# Substitutions in a nanobody against a Herbaspirillum helix-hairpin-helix protein

The target is a helix-hairpin-helix domain-containing protein from Herbaspirillum.

Target sequence: MQTTRFSPAEHAQLRMLPGVGEGLVRRLERCGIASLAELARLDTVALTARLALANCSHCWETSPKARRLAEAVIGLAQRHAAAI

Starting nanobody, numbered sequentially along the chain: EVQLVESGGGLVQPGGSLRLSCAASGVTFPIHLMGWFRQAPGKGREFVATHINRGGIERTNYADSVKGRFTISRDNAGNSVYLQMNSLRAEDTAVYYCLFIIQASRYVLKLDDYWGQGTQVTVSS

Predicted complex (target, then binder):
Amino acid sequence: MQTTRFSPAEHAQLRMLPGVGEGLVRRLERCGIASLAELARLDTVALTARLALANCSHCWETSPKARRLAEAVIGLAQRHAAAI
Amino acid sequence: EVQLVESGGGLVQPGGSLRLSCAASGVTFPIHLMGWFRQAPGKGREFVATHINRGGIERTNYADSVKGRFTISRDNAGNSVYLQMNSLRAEDTAVYYCLFIIQASRYVLKLDDYWGQGTQVTVSS
Repeated sequence: MQTTRFSPAEHAQLRMLPGVGEGLVRRLERCGIASLAELARLDTVALTARLALANCSHCWETSPKARRLAEAVIGLAQRHAAAI
Repeated sequence: EVQLVESGGGLVQPGGSLRLSCAASGVTFPIHLMGWFRQAPGKGREFVATHINRGGIERTNYADSVKGRFTISRDNAGNSVYLQMNSLRAEDTAVYYCLFIIQASRYVLKLDDYWGQGTQVTVSS
């Protein structure tokens, strides 16, 4: 099992987004996403499905909150890639 | 190489039924999610239904707009997913896409997302 995590800098950037706490960052890691580069390449709709894998007790795929969070983290990752 | 083939779309009258199929080939590692999404003209792709199998726990989820009318299922081998669509309405008109989220390797927790190319469903009198 790979134990890959976001770097401390990337983790801090994600945590600055409204609604993005430690729990969401850990969920991304449990879904095999551990860098902003990986996030930047993801389809927003597919990411909402991935988030459901980490939390099977709720309808994350249908949640407006989950969609907004997916858009926010992907947008951050894409802006980060563009700033290099 | 993993490839998905969707089929079963078509033209149907309101109140009718269709069964969509999505078959995966080239699958080597476990499939964690099989699902259906749809996109109507001029709109974003929206969730319809998912079947999740993770850690031996299986779950299904549906969009509120299709609950009670649509049923997601899979074959026993796990490489095909189906969507039974009953009581179809004009608002169900869309291109339907299957999504598989598949483990990328035996020991590494990395996943890959695979989309089908889409099958048109048209509900019209």

All structures and binding effects described here are computed, and only experiments could confirm them.

## CDR3 and the target's N-terminus

The first variant puts lysine in place of Tyr107 in the nanobody's CDR3, and the calculation favors it. The tyrosine has no stable contact, whereas Lys107 hydrogen-bonds to target Gln2, backbone to backbone. Binder Leu109 does likewise and joins Gln103 against target Met1, although Arg59 stops packing on target Cys56 and Lys110 loses its hydrogen bond to target Gly32. Since the new bonds use the main chain, the benefit probably comes from how the loop sits rather than from the added charge. This variant becomes the incumbent, the design that the next substitution is made on and compared with.

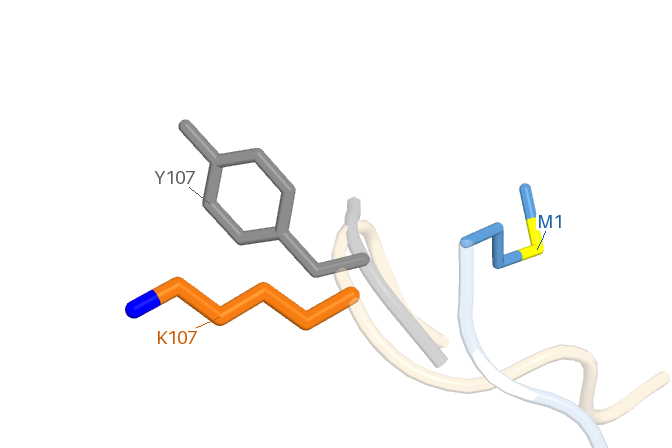
Lysine in place of Tyr107 near target Met1, with the old side chain gray, the new one orange and target residues blue, as in all the close-ups. In every panel, a dashed line is a polar contact in that particular model; the text goes by what most predictions agree on, which may be fewer bonds.

Glycine in place of Ser105, in the same loop, is predicted to be severely damaging. The serine only grazes target Met1, yet without it the nanobody cannot be placed reliably. So faint a contact does not explain this, though glycine may make the loop too flexible.

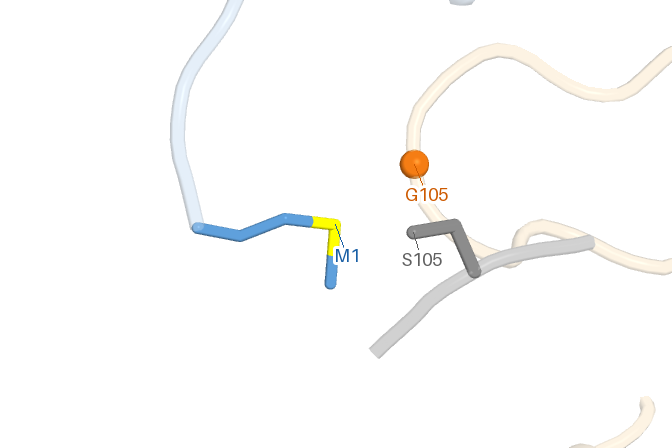
Glycine in place of Ser105 near target Met1, with the variant laid onto the earlier design's pose.

The calculation disfavors leucine in place of Val108. Valine brushes target Met1, Gln2 and Thr4, while leucine finds no lasting partner. The surrounding CDR3 rearranges, gaining contacts with target Gln2, Thr4 and Gly32 but giving up the Lys107 backbone bond and the packing on target Met1. Valine, branched close to the backbone, may better support the extended shape that pairs with this terminus, and it stays.

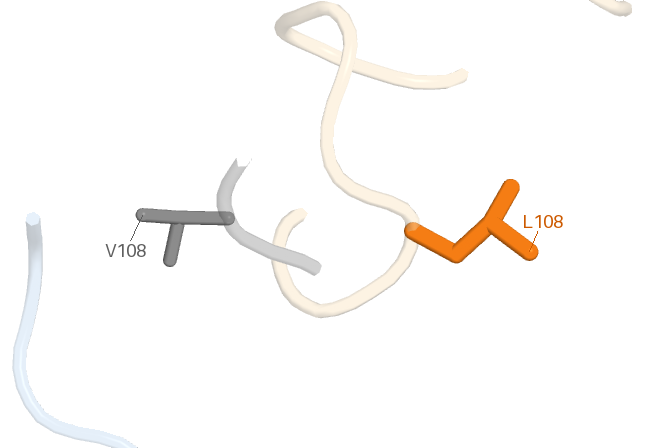
Leucine in place of Val108, with the old binder laid onto the new pose and no target residue near enough to draw.

## CDR3 and CDR2 around the helix bearing target Arg50

Asparagine in place of Asp113 in CDR3 is strongly disfavored by the calculation. The aspartate lies against target Ala46 and forms a salt bridge with target Arg50, and the variant has no dependable binding mode. Asparagine is nearly the same size and shape, so the missing negative charge is the likely cause.

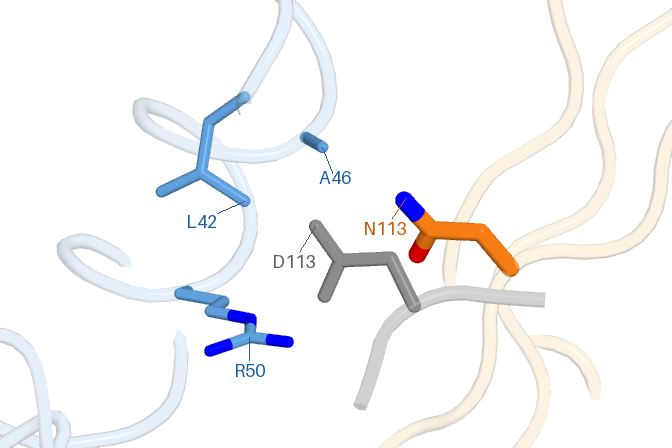
Asparagine in place of Asp113, with target Leu42, Ala46 and Arg50.

In CDR2, tryptophan in place of Arg54 is predicted to be advantageous. The arginine rests on target Leu53 and hydrogen-bonds to the backbones of target Arg30 and Leu53. Tryptophan gives up the Arg30 bond but keeps both interactions with Leu53, where a broad ring plausibly suits the greasy side chain better. Elsewhere, binder Arg59 returns to target Cys56 and bonds to the backbone of target Asn55, while binder Asn61 meets target His58. The incumbent now carries Lys107 and Trp54.

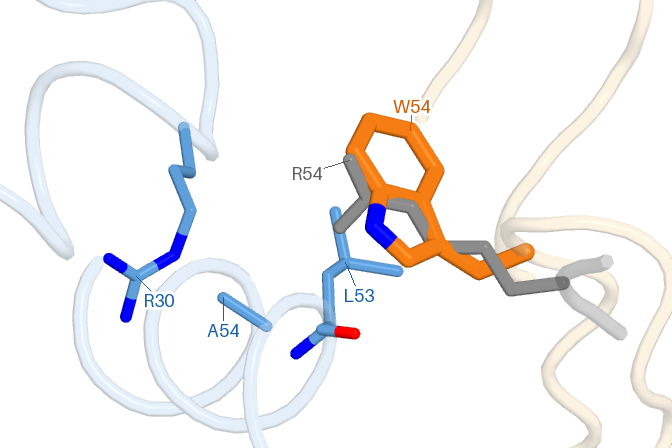
Tryptophan in place of Arg54, with target Arg30, Leu53 and Ala54.

Tryptophan in place of Arg106, back in CDR3, is heavily disfavored by the calculation. Arginine just reaches target Met1, and the ring makes no consistent contact. Framework Arg45 gains a salt bridge to target Asp43, while binder Trp54 loses its hydrogen bond. These shifts hardly account for so large a penalty, but a big hydrophobic group left without a partner may contribute. Arg106 is kept.

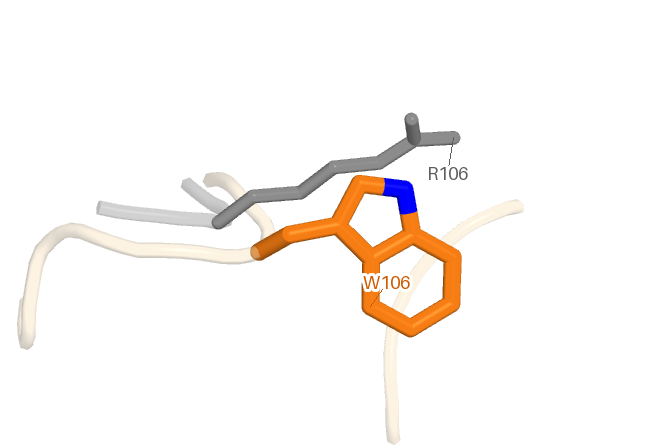
Tryptophan in place of Arg106, with no target residue close enough to show.

With phenylalanine in place of Leu99, at the base of CDR3, the prediction is for serious damage. The ring presses on target Ala46 and Ala49, which leucine only skims. However, binder Thr50 and Asn61 lose their hydrogen bonds to target Glu61, and Arg59 loses its bond to target Asn55. The extra bulk may wedge the partners apart, improving local packing at the expense of the wider fit, and the incumbent retains leucine.

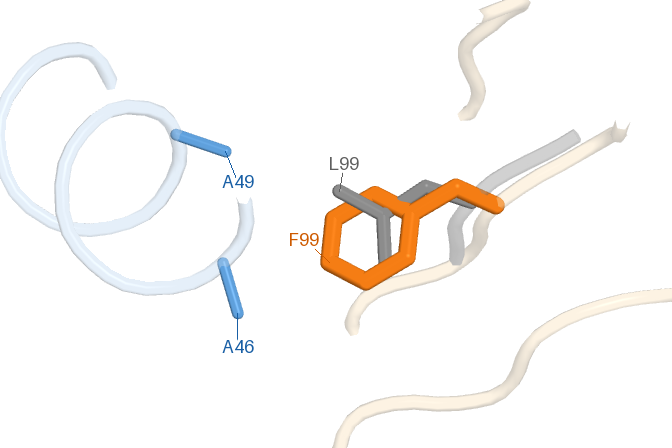
Phenylalanine in place of Leu99, facing target Ala46 and Ala49.

## CDR1, CDR2 and the surface from target Ala49 to Glu61

Glycine in place of Leu33 in CDR1 is predicted to be highly damaging. Leucine covers target Ala49 and Leu53, a helical turn apart, and without its side chain no convincing complex emerges. The substitution presumably leaves a hole over this hydrophobic patch and may also loosen the loop.

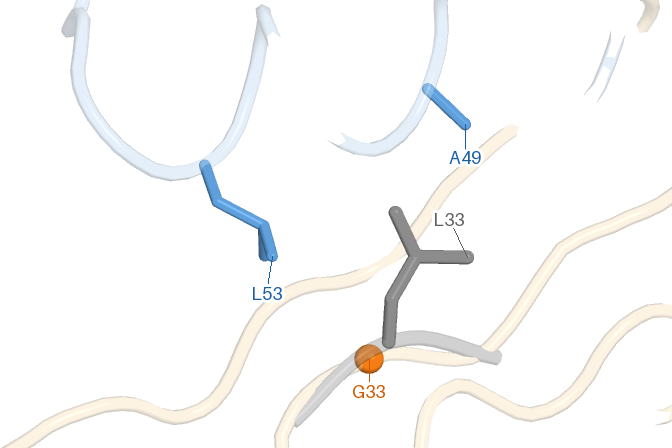
Glycine in place of Leu33 by target Ala49 and Leu53, with the variant laid onto the earlier design's pose.

Tyrosine in place of Leu33 is favored by the calculation. It still covers target Ala49 and Leu53, but also extends to target Glu61, packing against it and forming a hydrogen bond. Binder Thr50 and Asn61 lose their own bonds to that glutamate. A ring tipped with a hydroxyl seems well matched to a site where a nonpolar patch borders a carboxylate. Tyr33 joins the incumbent.

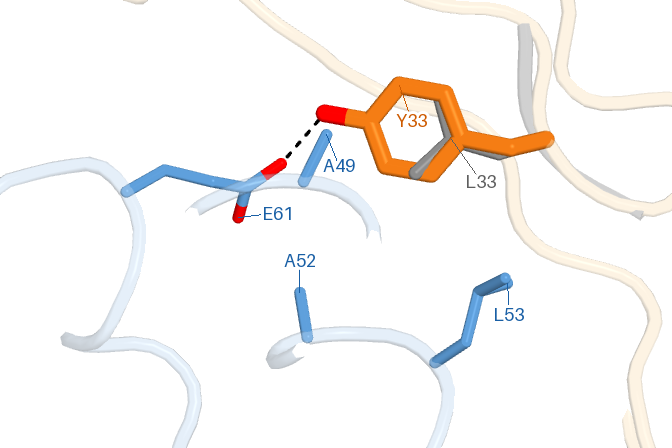
Tyrosine in place of Leu33, with target Ala49, Ala52, Leu53 and Glu61.

Threonine in place of Ile31, also in CDR1, is predicted to be tolerated, with essentially no change. Neither residue engages the target in a sustained way, which fits the indifference to polarity here. The incumbent keeps isoleucine.

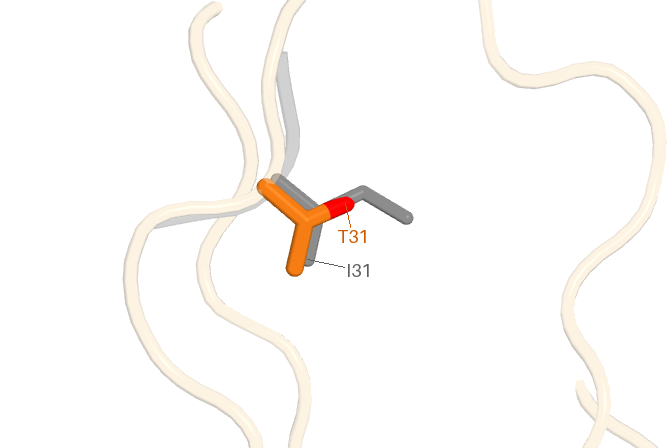
Threonine in place of Ile31, with no target residue within drawing range.

Lysine in place of Thr50 in CDR2 is predicted to be advantageous. In the incumbent, threonine scarcely reaches target Glu61, whereas the longer lysine lies along it and forms a salt bridge. Framework Phe37 now touches the glutamate too. Reach and complementary charge are the likely reasons for the gain, and Lys50 is carried forward.

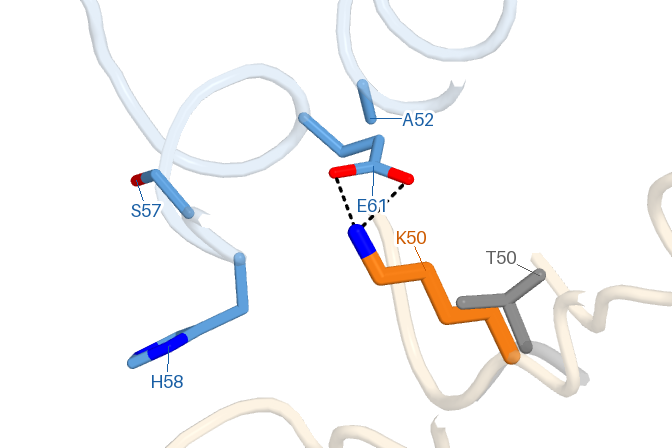
Lysine in place of Thr50, with target Ala52, Ser57, His58 and Glu61.

## The three CDRs around target Leu53 and Gly32

Tryptophan in place of Leu111 in CDR3 is disfavored by the calculation. It preserves leucine's packing and main-chain hydrogen bond with target Arg50, and spreads onto target Cys31 and Leu53. Binder His32 and Ile57 also pick up contacts, with target Leu53 and Cys56 respectively. In exchange, Trp54 loses its hydrogen bond and Leu109 leaves target Met1 and Gly32. The ring appears to fit only by displacing useful neighbors, so leucine remains.

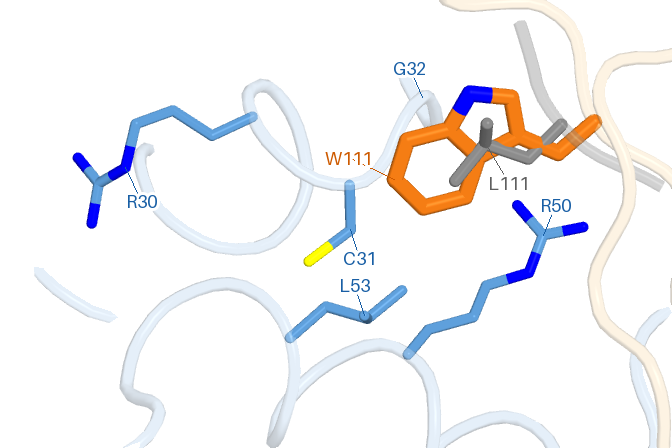
Tryptophan in place of Leu111, with target Arg30, Cys31, Gly32, Arg50 and Leu53.

The calculation strongly disfavors arginine in place of Tyr33 in CDR1. Tyrosine spans target Ala49, Leu53 and Glu61, and with arginine the model settles on no trustworthy arrangement. Although arginine could in principle pair with the glutamate, it would bring charge onto a hydrophobic patch, near binder Lys50. Together with the leucine and glycine results, this suggests that position 33 needs nonpolar bulk first, with a polar tip as a bonus.

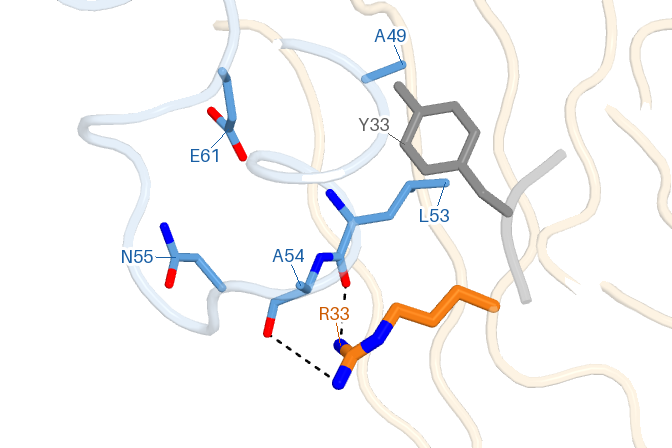
Arginine in place of Tyr33, with target Ala49, Leu53, Ala54, Asn55 and Glu61.

Next door, tyrosine in place of His32 is predicted to be neutral. Histidine makes glancing contact with target Leu53, and tyrosine adds only an equally light touch on target Met1. Neither ring seems to contribute much, and the incumbent is unchanged.

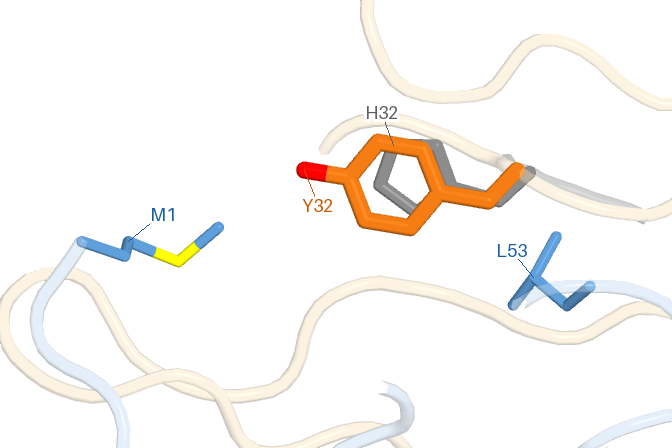
Tyrosine in place of His32, near target Met1 and Leu53.

Glycine in place of Leu109 in CDR3 is predicted to be damaging. Leucine nestles among target Met1, Thr3, Arg30 and Gly32 while its backbone bonds to target Gln2. Glycine merely brushes target Gln2, Cys31 and Gly32, and binder Gln103 and Lys107 also lose their hold on the N-terminus. The leucine side chain, which is retained, probably anchors the loop so that the backbone pairing can form.

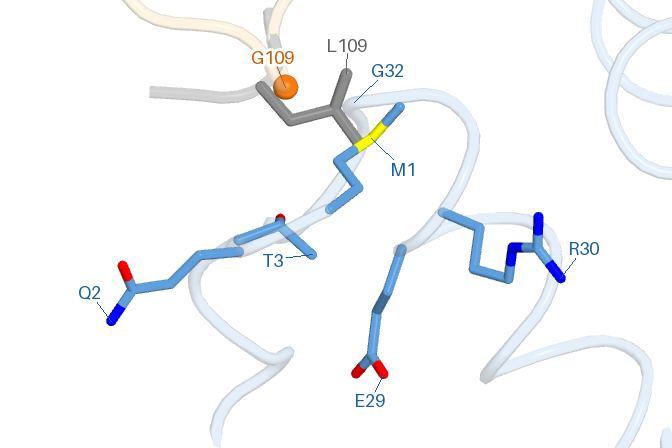
Glycine in place of Leu109, with target Met1, Gln2, Thr3, Glu29, Arg30 and Gly32.

Tryptophan in place of Ile52 in CDR2 is predicted to be tolerated, without net benefit. Like isoleucine it sits against target Leu53, and it also reaches target Cys56, while binder Lys50 gains a hydrogen bond to the backbone of target Ser57. Against that, Tyr33 stops packing on target Glu61, Ile101 leaves target Leu53, and Trp54 loses its hydrogen bond. Gains and losses apparently cancel, and isoleucine stays.

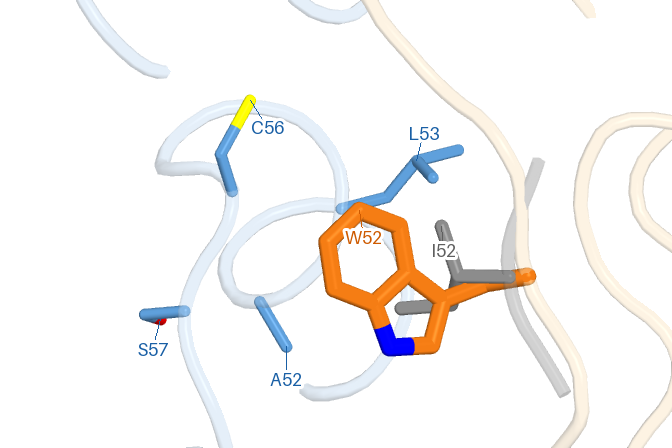
Tryptophan in place of Ile52, with target Ala52, Leu53, Cys56 and Ser57.

## The whole interface

The best design of the run carries Tyr33, Lys50, Trp54 and Lys107. The calculation favors it by a wide margin over the starting nanobody and models its interface with confidence.

Final sequence: EVQLVESGGGLVQPGGSLRLSCAASGVTFPIHYMGWFRQAPGKGREFVAKHINWGGIERTNYADSVKGRFTISRDNAGNSVYLQMNSLRAEDTAVYYCLFIIQASRKVLKLDDYWGQGTQVTVSS

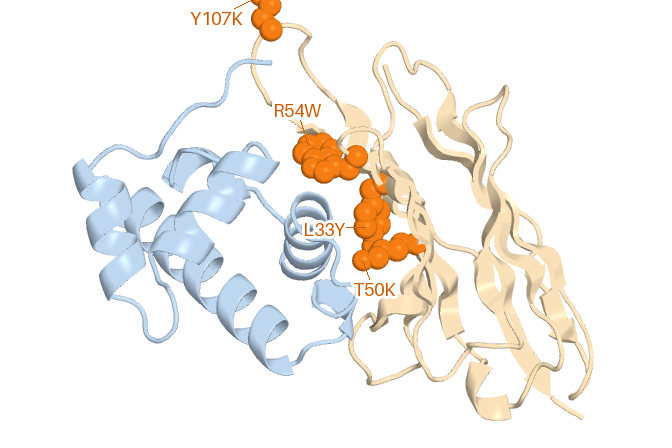
The whole final complex, with the target pale blue, the binder pale orange and the side chains that differ from the start as orange spheres.

The predictions favor nonpolar cover for the target helix running from Val45 to Leu53. Binder Tyr33, Ile52, Trp54 and Ile101 gather around Leu53, with Leu99 on Ala46 and framework Phe37 and Trp115 near Val45. Of these, Ile101 and the framework residues are supported only by their modelled contacts, as none was substituted.

The target's charges are predicted to want complementary partners: aspartate at binder position 113 for Arg50, and lysine at 50 together with tyrosine at 33 for Glu61. Binder Lys110 pairs with target Glu38, though that position is also untested. At the target's N-terminus, the calculation favors backbone pairing with Gln2, supported by lysine at 107, valine at 108 and leucine at 109.

The predictions argue against glycine at binder positions 33, 105 and 109, arginine at 33, and loss of the charge at 113. They also disfavor large rings at 99, 106 and 111, even where these add contacts. Positions 31, 32 and 52 accept the substitutions tried without gain. On this target, a larger side chain appears to help only when it matches the local chemistry and leaves its neighbors well seated.